# Fitting an antibody Fv to ribosomal protein uS17

How can an antibody cover exposed nonpolar side chains when charged ones lie right beside them? This site on uS17, a protein of the bacterial small ribosomal subunit, mixes valine, isoleucine and aromatic rings with lysine, arginine and carboxylates. Burying the first group can pay, while burying the second costs hydration unless a polar partner is supplied.

Target sequence: MKKLTGTIVSDKMDKTRTVAVVEKRRHPIYDKAFTVTGKIKAHDEKNEFVSGDVVEIVPVRPISKDKAWKIVKKVK

Starting Fv: VH: EVKLLESGPGLVAPSESLSITCTISGFSITDYGVSWIRQPPGKGLEWLGVILSNGRKYFNSLFKSRLSITRDNSKSQVFLEMDSLQTDDTAMYYCAKLSRSAIFDYWGQGTSVTVSS VL: EIVMTQSPKFMSTSIGDRVNITCKATQNVDDAITWYQQKPGQSPQALIFLAVFQETGVPARFTGSGSGTDFTLTINNVKSEDLADYFCLQDKALPFTFGSGTKLEIK

Numbering runs sequentially along each chain and follows no antibody scheme. Every binding verdict here is computed from structures that are themselves predicted, and nothing is measured.

At the start, light-chain CDR-L2 lies against the target's strands around V21 and V36, while CDR-L3, CDR-H2 and CDR-H3 surround the target's H27–Y30 loop. A script picks the mutations, and each step is compared with the current lead, initially the starting Fv.

## 1. Light-chain L50D and K92W

With light-chain L50D and K92W, computed binding goes down sharply. In the lead, L50 of CDR-L2 rests on target R25, F34 and V36, and K92 of CDR-L3 lies against target P28. The variant has no reliable placement. A carboxylate beside F34 and V36 is plausibly costly even with an arginine nearby, though the bulky tryptophan may contribute.

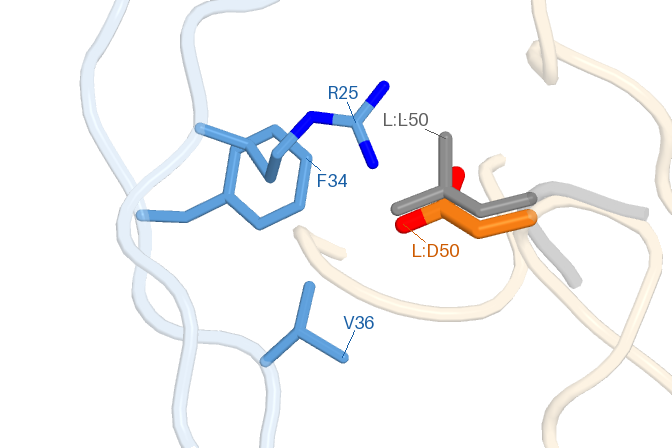
Light-chain L50D, overlaid on the earlier pose, near target R25, F34 and V36, with the old side chain gray, the new one orange and target residues blue. Here and below, any dashes link polar atoms that lie close in one sampled model; the text counts only contacts that most of the models share.

## 2. Heavy-chain L52Y and light-chain L50D

Pairing heavy-chain L52Y with light-chain L50D is computed to be strongly unfavorable. Heavy-chain L52, in CDR-H2, originally touches target Y30, and where the larger tyrosine would sit is unresolved. The recurrence of L50D raises suspicion of charge at that position without isolating it.

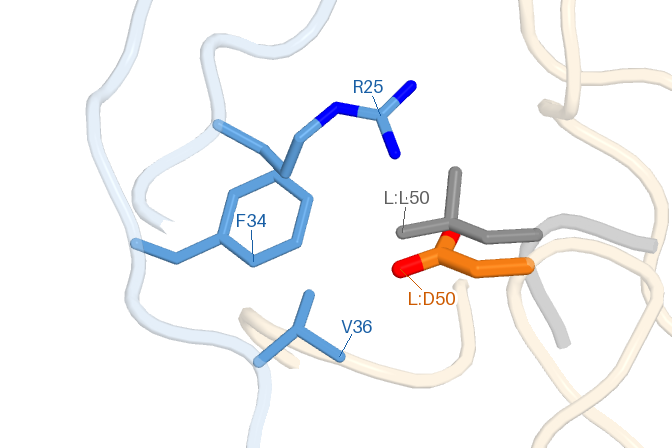
Light-chain L50D, overlaid on the earlier pose, with target R25, F34 and V36.

## 3. Heavy-chain S101N; light-chain D31S, L50F and F53S

The variant with heavy-chain S101N and light-chain D31S, L50F and F53S is predicted to bind far more weakly. In the lead, heavy-chain S101 meets target F34, light-chain D31 forms salt bridges with target K2 and R25, and light-chain F53 covers target L4, V21 and V36. No dependable pose emerges. Serine cannot supply a ring's coverage, and phenylalanine may crowd the leucine's space, but neither effect is tested alone.

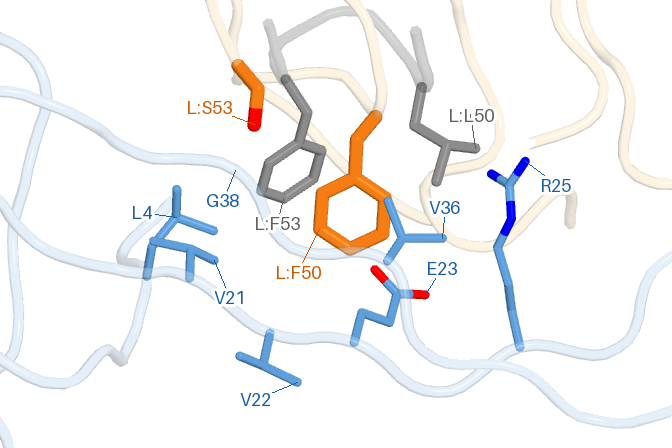
Light-chain L50F and F53S with target L4, V21, E23, R25 and V36.

## 4. Heavy-chain S101D and light-chain F96W

Computed binding drops steeply with heavy-chain S101D and light-chain F96W. The first puts a charge where serine meets target F34, and the second enlarges a CDR-L3 ring that sits against target I29 and Y30. Desolvation or crowding could be responsible, but the model is too uncertain to show either.

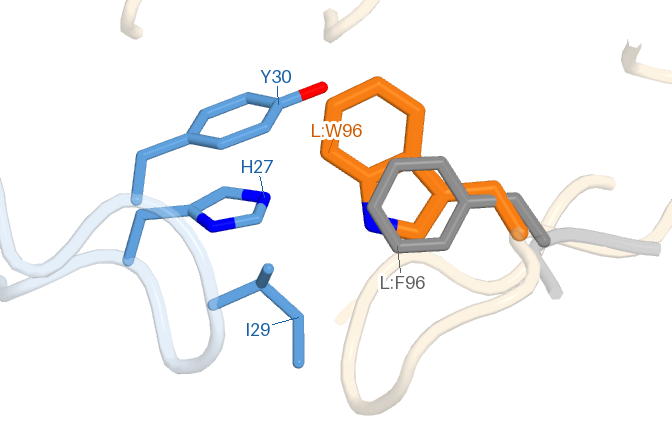
Light-chain F96W, overlaid on the earlier pose, beside target H27, I29 and Y30.

## 5. Heavy-chain L52D, S53G, Y58I and L98R

Heavy-chain L52D, S53G, Y58I and L98R together are computed to be very unfavorable. The lead's L52, Y58 and L98 all contact target Y30, with Y58 also reaching target I29, while S53 only grazes target K32. The variant cannot be placed with confidence. Adding charges and removing a ring probably spoils the nonpolar surroundings of this target loop.

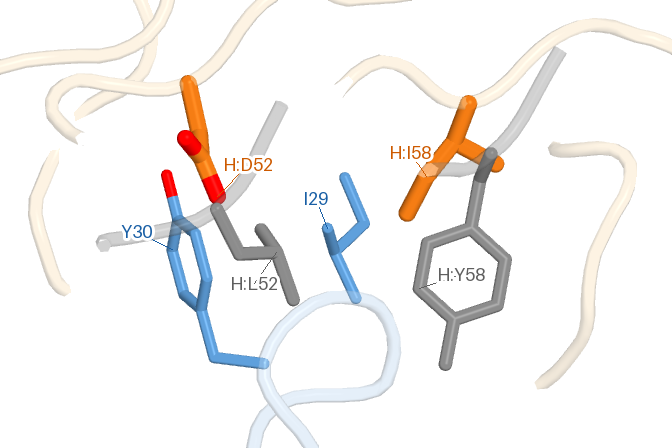
Heavy-chain Y58I and L52D near target I29 and Y30.

## 6. Heavy-chain R100T and light-chain K92E

With heavy-chain R100T and light-chain K92E, the Fv is predicted to bind more weakly. R100 in CDR-H3 just brushes target F34, and K92 lies on target P28. Both mutations remove a long, positive side chain, although neither original has a salt bridge to the target. With the new pose uncertain, the contacts offer little explanation.

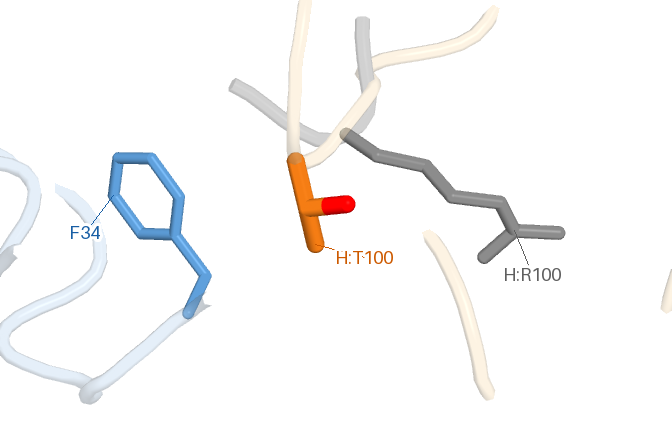
Heavy-chain R100T beside target F34.

## 7. Light-chain D91S and L94N

Light-chain D91S and L94N bring computed binding down. In the lead's CDR-L3, D91 hydrogen-bonds to target H27 and L94 leans on target I29. The variant has no settled pose. Serine may be too short to keep the bond, and asparagine is a poor chemical match for isoleucine.

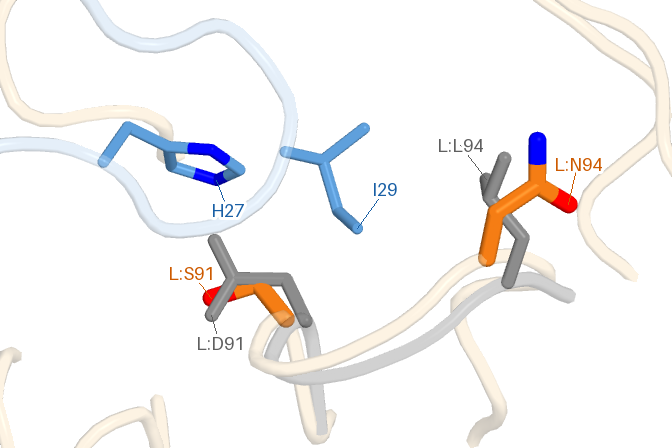
Light-chain D91S and L94N, overlaid on the earlier pose, with target H27 and I29.

## 8. Heavy-chain K57T and S101G; light-chain A32Q and F96Y

Combining heavy-chain K57T and S101G with light-chain A32Q and F96Y is computed to be unfavorable. K57 and A32 have no persistent target contact. Glycine removes the side chain facing target F34, and tyrosine adds a hydroxyl to the ring beside target I29 and Y30. That hydroxyl might lack a partner, but the unreliable pose leaves the cause open.

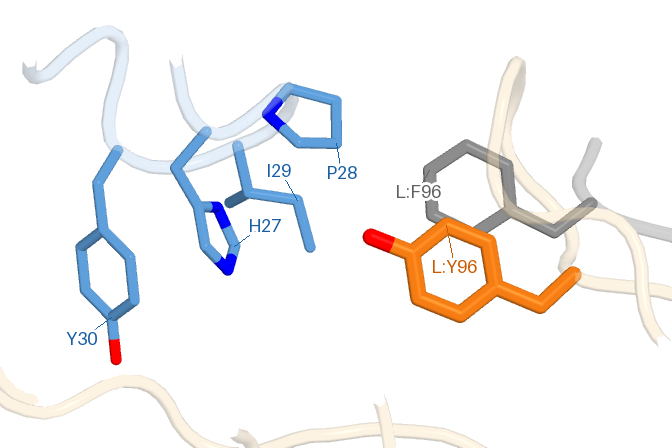
Light-chain F96Y with target H27, P28, I29 and Y30.

## 9. Heavy-chain R100K and light-chain D31N

With heavy-chain R100K and light-chain D31N, computed binding goes up. The lysine skims target F34 much as the arginine does. The CDR-L1 asparagine gives up the salt bridges to target K2 and R25 and lightly touches target E23.

The whole pose shifts. Heavy-chain R56 gains a salt bridge with the target's D31, and heavy-chain L52 and S101 reach target I29 and V36 respectively. Heavy-chain V50, Y58 and L98 lose their packing against target Y30. The benefit plausibly comes from this repositioning, which cannot be assigned to either mutation. Both are carried into the new lead.

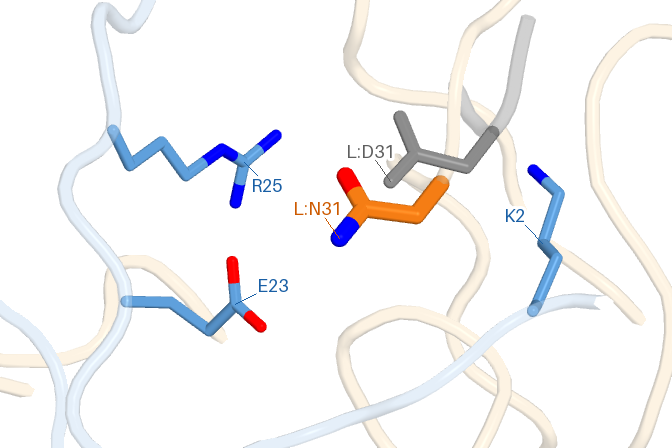
Light-chain D31N with target K2, E23 and R25.

## 10. Heavy-chain Y58L; light-chain F49D, F53M and D91G

Heavy-chain Y58L with light-chain F49D, F53M and D91G is predicted to bind much more weakly. In the current lead, heavy-chain Y58 contacts target I29, and light-chain framework F49 covers target V36 and G38. Light-chain F53 spreads over target L4, V21, E23 and G38–I40, while D91 now pairs with target R25 as well as H27. Losing the rings and the carboxylate probably undermines both strand and loop contacts, and no credible pose remains.

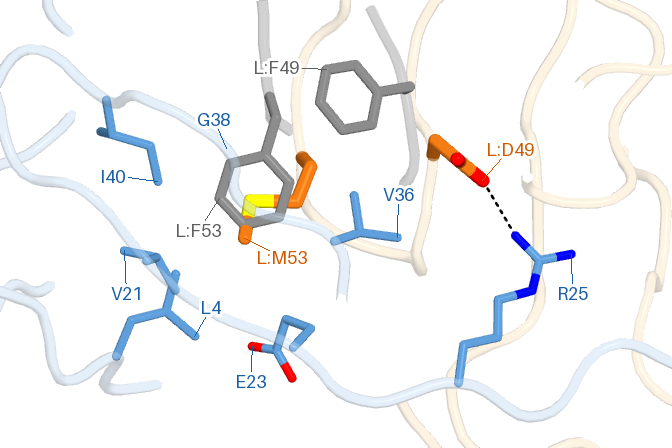
Light-chain F53M and F49D with target L4, V21, E23, V36, G38 and I40.

## 11. Heavy-chain L98V and light-chain D91N

Computed binding falls a long way with heavy-chain L98V and light-chain D91N. L98 is by now only in marginal contact with target I29 and Y30. Asparagine keeps the aspartate's shape but cannot form its salt bridge to target R25. The missing charge is the likelier cause, though the variant's contacts are unresolved.

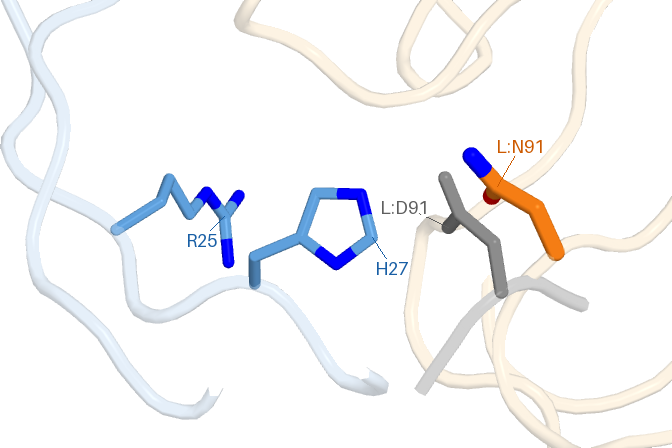
Light-chain D91N near target R25 and H27.

## 12. Heavy-chain S99N and light-chain D91E

Heavy-chain S99N plus light-chain D91E is computed to be unfavorable. S99 in CDR-H3 scarcely reaches target Y30. Glutamate retains the negative charge facing target R25 and H27 but extends it by one carbon. The pose is again doubtful, which suggests that reach may matter along with charge.

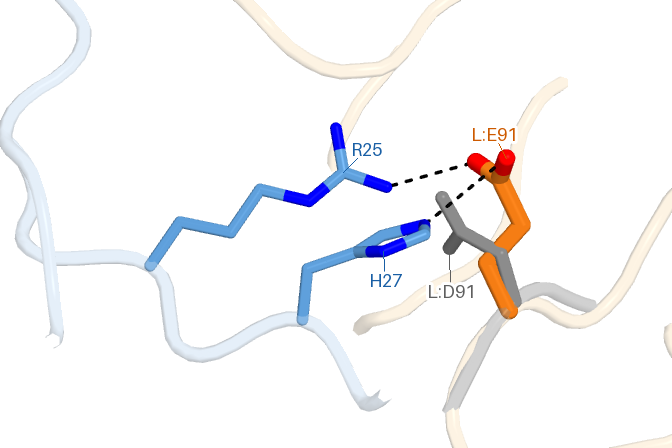
Light-chain D91E near target R25 and H27.

## 13. Heavy-chain S99R and light-chain D91T

Carrying heavy-chain S99R and light-chain D91T, the Fv is predicted to bind far more weakly. Arginine adds bulk and charge near target Y30, and threonine offers target R25 no countercharge. No trustworthy pose is found. Every D91 replacement so far accompanies a computed loss, though always alongside other mutations.

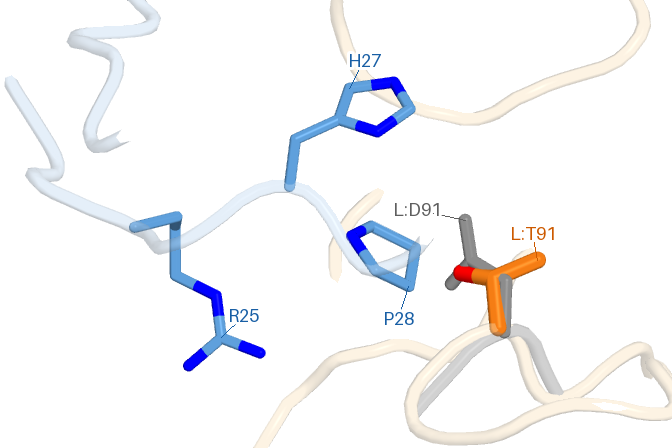
Light-chain D91T with target R25, H27 and P28.

## 14. Heavy-chain L52F and Y58F

Heavy-chain L52F and Y58F lower computed binding. F52 keeps the leucine's contacts with target I29 and Y30 and extends to target H27, while F58 stays on I29. Elsewhere, heavy-chain R56 loses its salt bridge to target D31, and target H27 loses both its packing with heavy-chain A102 and its hydrogen bond to light-chain D91. The larger residue at 52 may gain its contact by disturbing these neighbors.

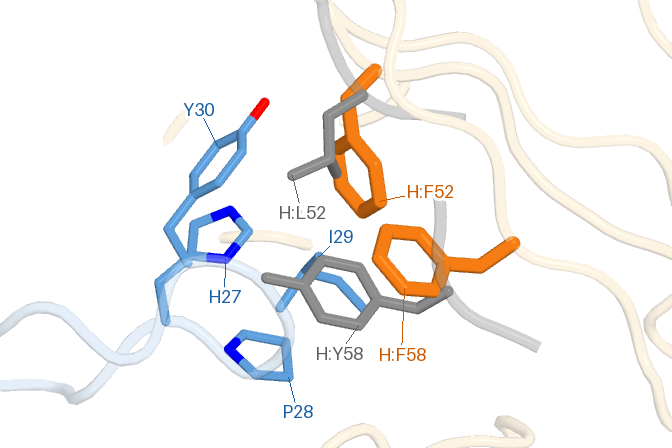
Heavy-chain L52F and Y58F around target H27, P28, I29 and Y30.

## 15. Light-chain N31P and F49Y

For light-chain N31P with F49Y, computed binding goes down. Proline trades a faint contact with target E23 for an equally faint one with target K2. Where F49 sits firmly on target V36 and G38, tyrosine only skirts V36, T37 and G38. Looser packing may explain the loss, although proline could also constrain CDR-L1.

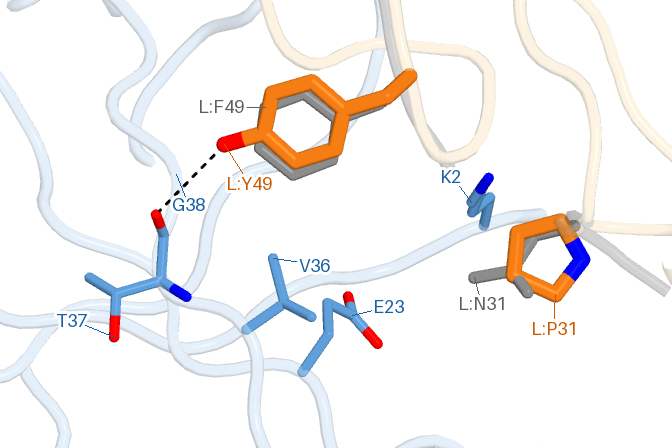
Light-chain F49Y and N31P with target K2, E23, V36, T37 and G38.

## 16. Light-chain F53Y and K92R

The Fv with light-chain F53Y and K92R is predicted to bind more tightly. Y53 keeps the ring on target V21, E23 and G38–I40, lets go of target L4, and adds a hydrogen bond to E23. R92, like the lysine, only brushes target P28. A hydroxyl meeting a carboxylate is the visible explanation, though the two mutations are not separated. Both join the lead.

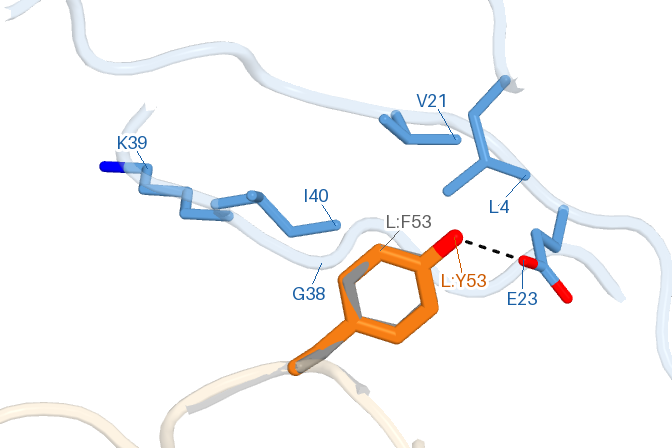
Light-chain F53Y with target L4, V21, E23, G38, K39 and I40.

## 17. Heavy-chain Y58F, S99D and S101G; light-chain E55M

With heavy-chain Y58F, S99D and S101G and light-chain E55M, computed binding rises. F58 stays against target I29 but gives up the tyrosine's hydrogen bond to that residue's backbone. Heavy-chain 99 and light-chain 55 have no lasting target contact before or after.

S101's packing on target V36 and its backbone hydrogen bond to target R25 fade to light contacts with glycine, while heavy-chain K100 gains a backbone hydrogen bond to R25. Glycine may let CDR-H3 settle differently, but the contacts do not clearly explain the gain. Y58F and S101G also appear in earlier unfavorable combinations, so their company seems to matter. All four mutations are kept.

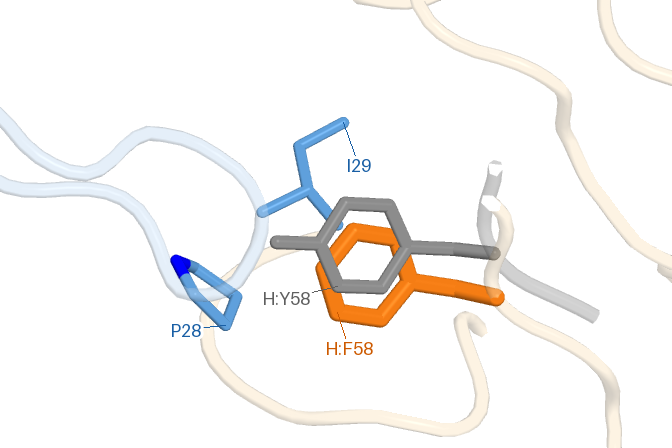
Heavy-chain Y58F beside target P28 and I29.

## What this target wants from a binder

The best design overall comes from step 17. It carries heavy-chain Y58F, S99D, R100K and S101G and light-chain D31N, F53Y, E55M and K92R. It is predicted to bind far more tightly than the starting Fv, with moderate confidence in the modelled interface.

Final Fv: VH: EVKLLESGPGLVAPSESLSITCTISGFSITDYGVSWIRQPPGKGLEWLGVILSNGRKFFNSLFKSRLSITRDNSKSQVFLEMDSLQTDDTAMYYCAKLDKGAIFDYWGQGTSVTVSS VL: EIVMTQSPKFMSTSIGDRVNITCKATQNVDNAITWYQQKPGQSPQALIFLAVYQMTGVPARFTGSGSGTDFTLTINNVKSEDLADYFCLQDRALPFTFGSGTKLEIK

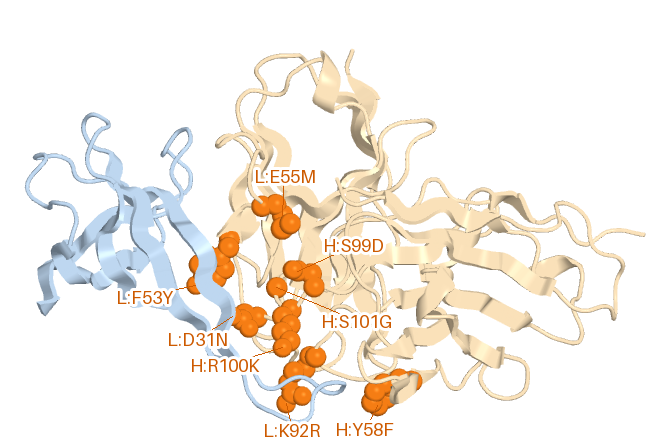
The whole final complex, with the target pale blue, the Fv pale orange and side chains that differ from the start as orange spheres.

On the target's strands, the predictions favor nonpolar coverage of V36 by light-chain F49 and L50. They also favor tyrosine at light-chain 53, lying over target V21 and G38–I40 and hydrogen-bonding to E23. Light-chain R18, V52, A60 and T63 add packing on target P62, W69, D66 and A68 respectively, but these positions are untested.

Around the target loop, the predictions favor aspartate at light-chain 91, sized and charged to engage target R25 and H27. Target I29 takes nonpolar partners in heavy-chain L52 and F58 and light-chain L94 and F96. Heavy-chain R56 supplies a positive charge for target D31, while heavy-chain K100 lies along target Y30 and F34 and bonds to R25 through its backbone.

The predictions argue against replacing light-chain D91, putting carboxylates at light-chain 49 or 50, removing the rings at light-chain 53 or heavy-chain 58, and enlarging heavy-chain L52 or light-chain F96. Because every mutation is tried in combination, these preferences remain inferences.